The target is NADH-quinone oxidoreductase from Bacteroidota.

Target sequence: MTNDVLKIKLAELLPAATFEEGTEWITIQLSPQDFSTSMQLLYRDDLLSMNYLFCLTCVDWKTHLTMVYHLTSTTHRCPLVIKVKLENTKPEIETVSHFWKTAIFHEREVYEMFGVNFLNHPDLRLLILPDGWEGKNPMRKDFEDPVNMIKL

Starting binder: SDFKLYFKLLAENMPKKLRKYYDKLLDEVEKLRLSKDAKKRSKKVKEAYEKFKEEADKYDFSKEDKRIQYMVKHIVEKGGRLVQILKIIKQFN

Computed backbone of the complex, before any changes:
Amino acid sequence: MTNDVLKIKLAELLPAATFEEGTEWITIQLSPQDFSTSMQLLYRDDLLSMNYLFCLTCVDWKTHLTMVYHLTSTTHRCPLVIKVKLENTKPEIETVSHFWKTAIFHEREVYEMFGVNFLNHPDLRLLILPDGWEGKNPMRKDFEDPVNMIKL
Amino acid sequence: SDFKLYFKLLAENMPKKLRKYYDKLLDEVEKLRLSKDAKKRSKKVKEAYEKFKEEADKYDFSKEDKRIQYMVKHIVEKGGRLVQILKIIKQFN
């Protein structure tokens, strides 16, 4: 499968997705409203065969968060990048862990580091951080480092 | 532990030449996470991370799938952030 074939199929399967230009891998943006349905369609499509989630990360832009999902096929190997903008105040998004089981841990990491609430996640709790760090979210841009906190 | 399972899954497709350095880093991170004596452990974690990063930076990915190169680059960045976060956590204690 080539990028051109993937783009044609995605335009048909996900008419609400927008394509980024000038990217090496096909990159689409989805609204939060379209996210859950779109990811289900991507998982179930036999031609796309998107059976491997190989990266899941979050970027804090100060004004918003961006969720970034990297999908591929173990057979055709063509990657797909999916981006979703989230509000940085009580950010939430539907879990993809029912489709890609490795997302269980990826989502727990993003939850603890950025404070993203993954709706319907089977076991959303701290992974790396110690007890009592819920809500501290040390990868957020507004995180105050306890060692370097300014005292007045 | 969920931490070990997660980080082993992240590296499922890591090139074998890099895997031993990554496994050493994970071992030192696990020991630091579980230890209440942070000073010597934090130094060992930093040394293990720097060795892993050095070997990953030198690795010839020309024969690897570009997804593998991207995953390794991402794991190196994640490892660096993990070391920084662990330093902050241990300074609370």
């Amino acid at each position: 499968m080539t990028n051109d074939v993937l783009k044609i199929k995605l335009a048909e399967l996900l008419p609400a997705a927008t394509f980024e230009e000038g990217t090496e891998w096909i990159t689409i943006q989805l609204s939060p409203q379209d996210f859950s349905t779109s990811m289900q369609l991507l998982y179930r499509d036999d031609l796309l065969s998107m059976n491997y989630l190989f990266c899941l990360t979050c970027v804090d832009w100060k004004t918003h968060l961006t969720m970034v999902y990297h999908l591929t096929s173990t057979t055709h190997r063509c990657p797909l990048v999916i981006k979703v903008k989230l509000e940085n105040t009580k950010p939430e998004i539907e879990t993809v862990s029912h489709f890609w089981k490795t997302a269980i841990f990826h989502e727990r990491e993003v939850y603890e580091m950025f404070g993203v609430n993954f709706l319907n996640h089977p076991d959303l709790r701290l992974l790396i951080l110690p007890d009592g760090w819920e809500g501290k979210n040390p990868m957020r841009k507004d995180f105050e480092d306890p060692v370097n906190m300014i005292k007045l | 532990s969920d931490f070990k399972l997660y980080f082993k899954l992240l590296a499922e497709n890591m090139p074998k030449k890099l895997r031993k350095y990554y496994d050493k880093l994970l071992d030192e991170v696990e020991k630091l996470r579980l230890s209440k004596d942070a000073k010597k452990r934090s130094k060992k974690v930093k040394e293990a991370y720097e060795k892993f990063k050095e070997e990953a930076d030198k690795y010839d990915f020309s024969k690897e799938d570009k997804r593998i190169q991207y995953m390794v680059k991402h794991i190196v960045e994640k490892g660096g952030r993990l070391v920084q976060i662990l330093k902050i956590i241990k300074q609370f204690n």

All structures and changes in binding described here are computed, and none has been confirmed by measurement.

Trial 1. Were the binder to carry D65P, how would it fare against the template, the best design so far?

Prediction: Likely worse. The binder's loop residue D65 grazes target R77, whereas proline makes no lasting contact. Losing a negative charge near that arginine, or stiffening the loop, may be the cost.

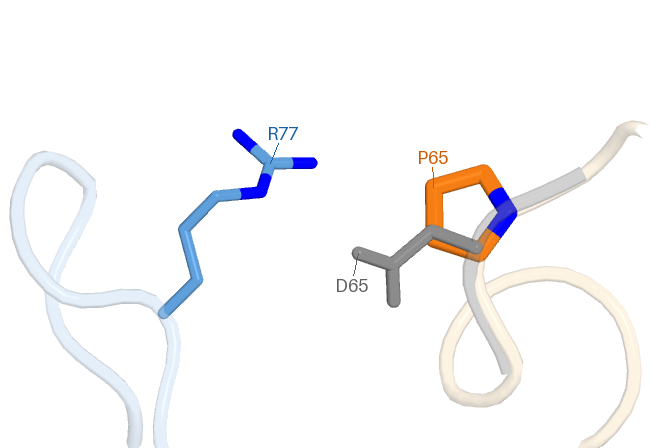
D65P near target R77, with the old side chain gray, the new one orange and target residues blue. Only one of the repeated predictions is pictured each time, with dashes for its possible hydrogen bonds; only those that persist from model to model count as bonds in the text.

Trial 2. How does D2I/R33K/F92D look for binding?

Prediction: Very poor, with no reliable bound arrangement. In the template, D2 forms salt bridges with target R108 and R125, R33 brushes target L127 and I128, and F92 rests against target W133 and P146. Isoleucine cannot form those bridges, but no single edit can be blamed.

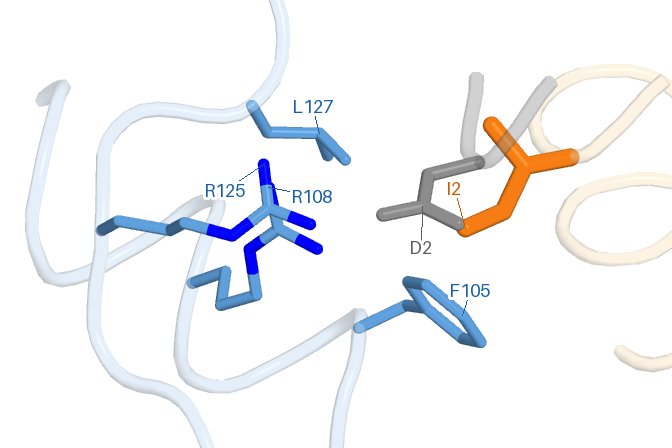
D2I with target F105, R108, R125 and L127.

Trial 3. Assume L9M is introduced. Is binding expected to drop?

Prediction: No, it rises. In the binder's first helix, L9 touches target F105, while methionine reaches T102 and H106. Its longer, flexible side chain may fit this target helix better. L9M joins the template.

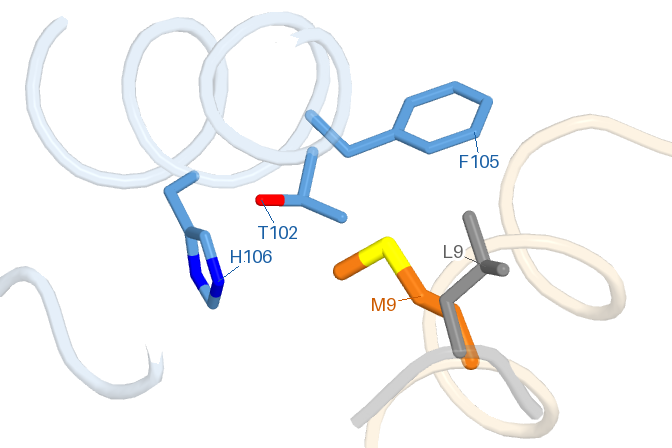
L9M with target T102, F105 and H106.

Trial 4. Is F92N an upgrade?

Prediction: No, more of a sidegrade, so F92 stays. Near the binder's C-terminus, the ring lies against target W133 and P146, whereas asparagine only skims D145, P146 and V147. The aromatic contact seems dispensable.

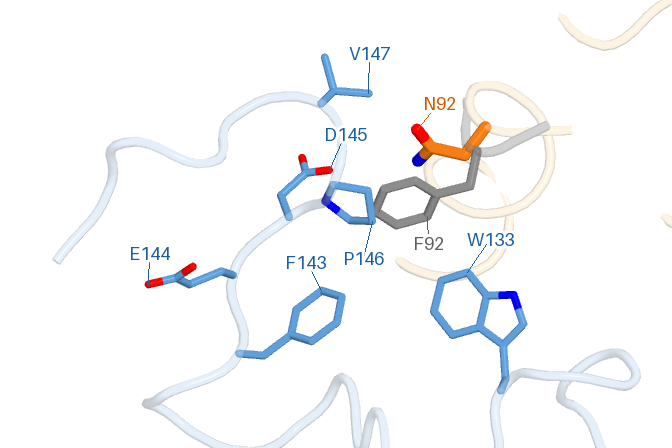
F92N with target W133, D145, P146 and V147.

Trial 5. Would the Y70F variant outcompete the template for the target?

Prediction: Yes, plausibly it would. In the binder's fourth helix, Y70 sits against target W25, C55 and H70, hydrogen bonding to the histidine. Phenylalanine gives up that bond, keeps those neighbors and adds target F54. This largely nonpolar patch may prefer a ring without a hydroxyl. Y70F is carried forward.

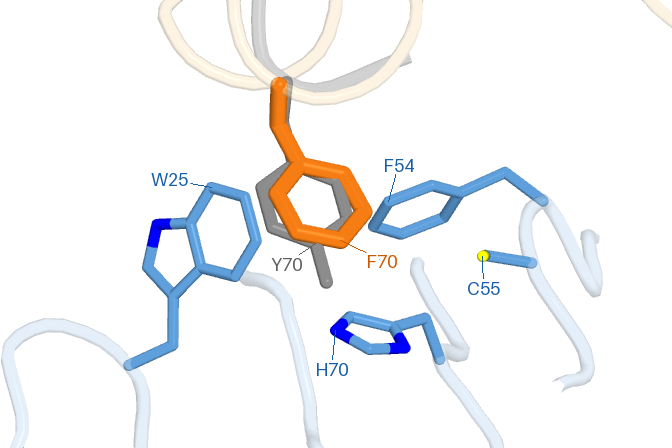
Y70F with target W25, F54, C55 and H70.

Trial 6. Does D65F hurt or help binding?

Prediction: It hurts badly. Like proline, phenylalanine loses the light touch on target R77 and finds no stable partner. Both results suggest that aspartate's charge or its effect on the binder's loop matters, though so faint a contact hardly explains so large a loss.

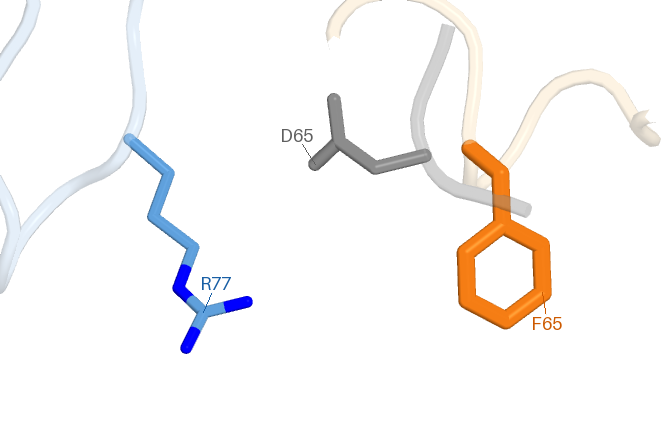
D65F near target R77.

Trial 7. With R67E, how would the binder fare relative to the template?

Prediction: Likely worse. R67, in the fourth helix, touches target F54. Glutamate keeps that contact, adds P79 and hydrogen bonds to T72, while binder D65 gains a salt bridge to target R77. However, binder K66 loses its bridge to target E24, and binder M71 leaves F54. These losses may outweigh the gains.

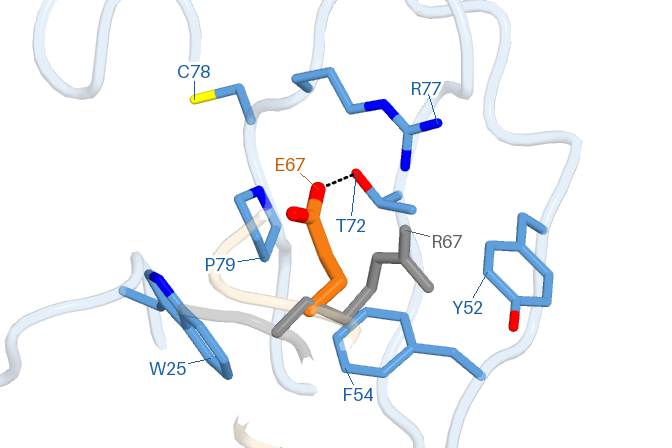
R67E with target F54, T72, R77 and P79.

Trial 8. How does I75R look for binding?

Prediction: Poor; binding deteriorates. Neither side chain at this fourth-helix position holds a target contact, yet the binder shifts. Its H74 leaves target C55 and T57, and its K78 no longer lies snugly against target E109, although its R67 and R81 gain contacts. A charge replacing isoleucine may disturb the binder's own packing.

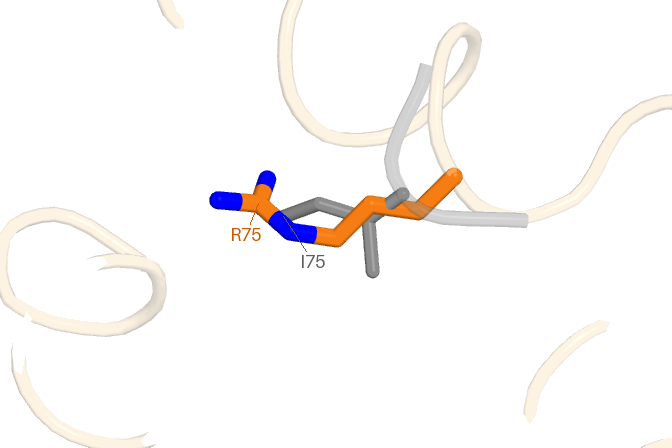
I75R, with no target residue close enough to be drawn.

Trial 9. Suppose Q84R/K87L/I88M is introduced. Is binding expected to drop?

Prediction: No, it rises. Late in the fourth helix, Q84 grazes target M149, while R84 has no lasting contact, and neither does K87 or L87. Methionine at 88 trades isoleucine's contact with M149 for target W133, F143 and P146. That nonpolar cluster suits methionine, but the gain belongs to the edits as a group. All three enter the template.

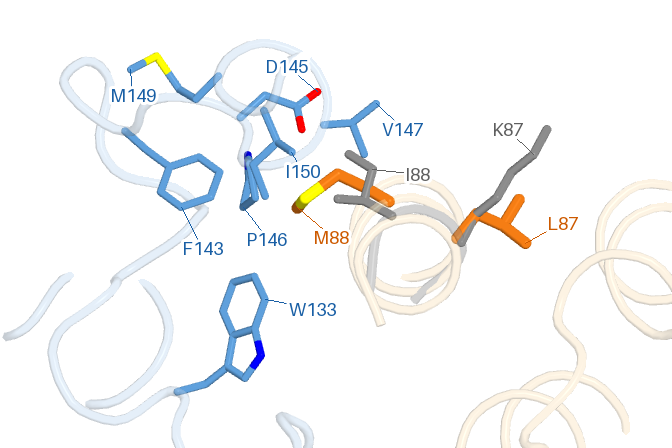
I88M and K87L with target W133, F143, P146 and M149.

Trial 10. Is Y6F/R33Q/L86Y an upgrade?

Prediction: No, a large downgrade. F6 keeps tyrosine's neighbors, target F105, H106, E109 and L127, but loses its hydrogen bonds to H106 and E109. Q33 drops arginine's hydrogen bond to the backbone of target I128, although Y86 makes one where leucine only brushed that residue. The lost bonds are plausible causes, but the edits cannot be separated.

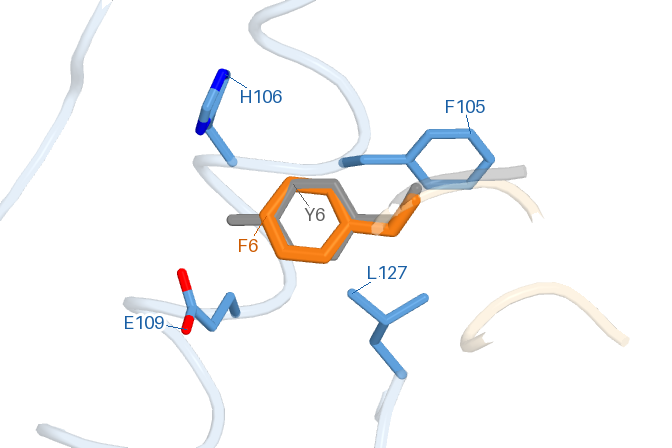
Y6F with target F105, H106, E109 and L127.

Trial 11. Would the F70I variant outcompete the template?

Prediction: No, plausibly it would lose. Isoleucine still touches target W25 and F54 but lacks the ring's contacts with C55 and H70. Being nonpolar seems insufficient here without the ring's breadth and reach.

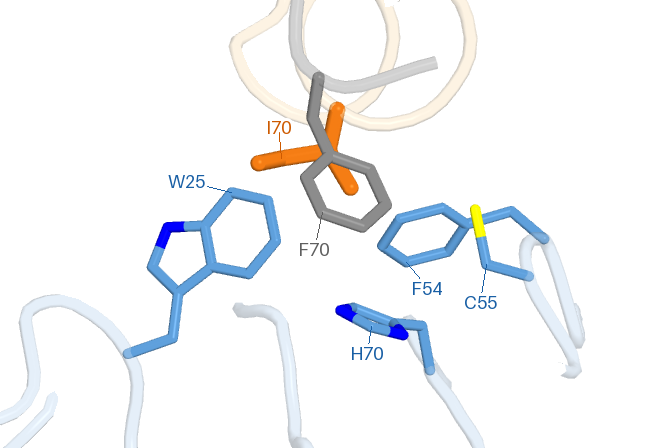
F70I with target W25, F54, C55 and H70.

Trial 12. Does Q91N hurt or help binding?

Prediction: Neither, and Q91 stays. Near the end of the fourth helix, glutamine only skims target V147, and the shorter asparagine loses touch. That contact probably contributes little.

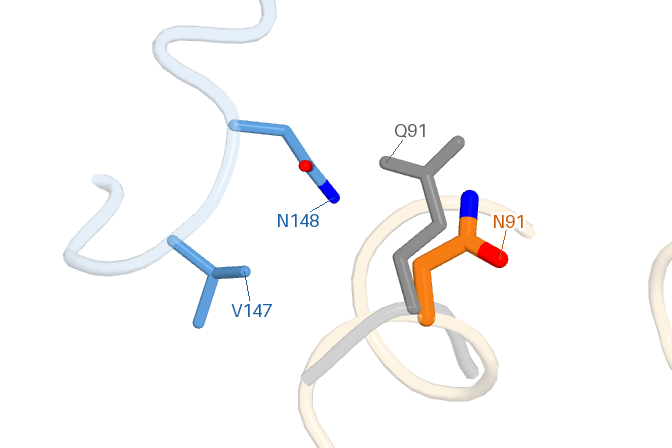
Q91N near target V147 and N148.

Trial 13. Were the binder to carry K66R, how would it compare with the template?

Prediction: Likely on par, so K66 remains. Both residues form a salt bridge from the fourth helix to target E24, suggesting that either positive side chain serves.

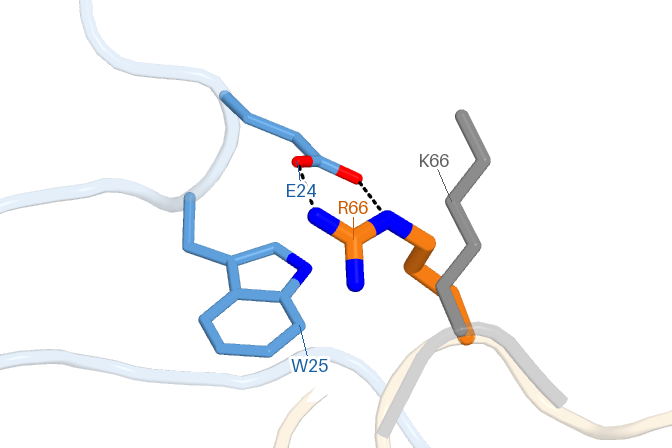
K66R with target E24 and W25.

Trial 14. How does M88I look for binding?

Prediction: Unremarkable, with binding about unchanged, and M88 is kept. Isoleucine gives up target W133 and F143, retains P146 and adds D145. Since this reverses one edit of trial 9 at no clear cost, that gain may owe more to Q84R or K87L, though target contacts do not show how.

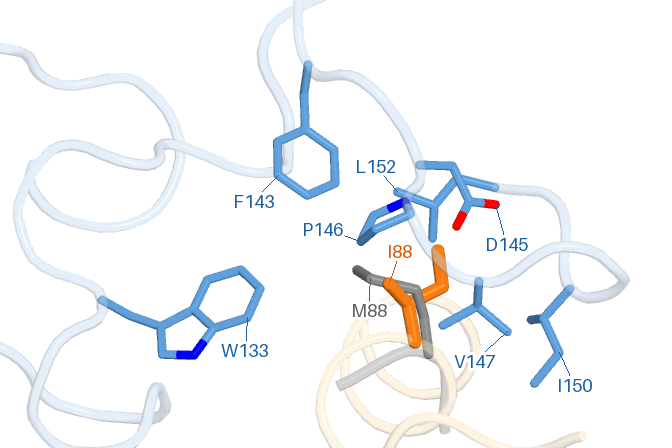
M88I with target W133, F143, D145 and P146.

Trial 15. Assume R67E/F70H/K78I is introduced. Is binding expected to drop?

Prediction: Yes, sharply. E67 keeps target F54 and adds T72, but binder K66 and M71 again lose target E24 and F54, respectively. The binder's new histidine keeps phenylalanine's neighbors and hydrogen bonds to the target's H70, while making the ring more polar. I78 forfeits lysine's salt bridge to target E109. R67E was unfavorable alone, and the other edits' shares are unknown.

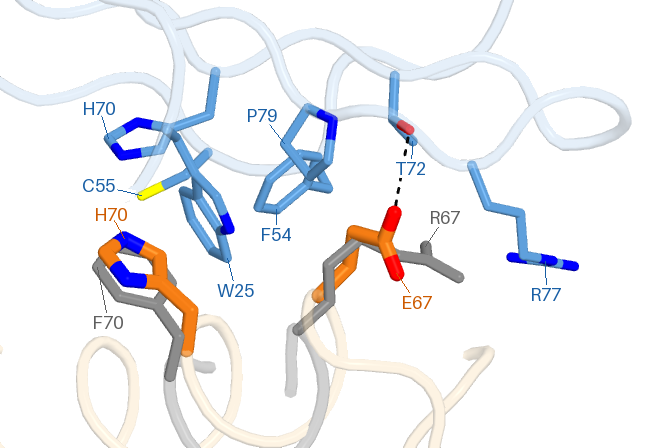
F70H and R67E with target W25, F54, C55, H70 and T72.

The best design overall carries L9M/Y70F/Q84R/K87L/I88M. It is predicted to bind far better than the starting binder, with a confidently modelled interface.

Final binder: SDFKLYFKMLAENMPKKLRKYYDKLLDEVEKLRLSKDAKKRSKKVKEAYEKFKEEADKYDFSKEDKRIQFMVKHIVEKGGRLVRILLMIKQFN

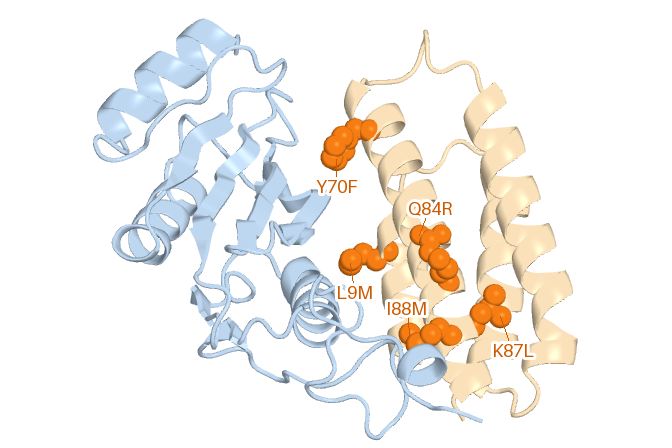
The final complex, with the target pale blue, the binder pale orange and side chains that differ from the start as orange spheres.

The predictions favor a binder that meets this target mainly through its first and fourth helices. Single edits support methionine at binder position 9, against target T102 and H106, and a nonpolar aromatic ring at 70, against target W25, F54, C55 and H70. Lysine or arginine suits position 66, opposite target E24.

The favored design also keeps the binder's D2 paired with target R108 and R125, its Y6 bonded to H106 and E109, its R33 bonded to the I128 backbone and its K78 paired with E109, though these were changed only in combinations. Binder F3, F7, L82, I85 and I89, never varied, cover nonpolar target surface around I128, W133 and M139. R84 and L87 are worth keeping together, with methionine or isoleucine at 88, while 91 and 92 tolerate asparagine.

The predictions disfavor replacing binder D65 with proline or phenylalanine, reversing the charge at 67, swapping the ring at 70 for isoleucine, and putting arginine at 75.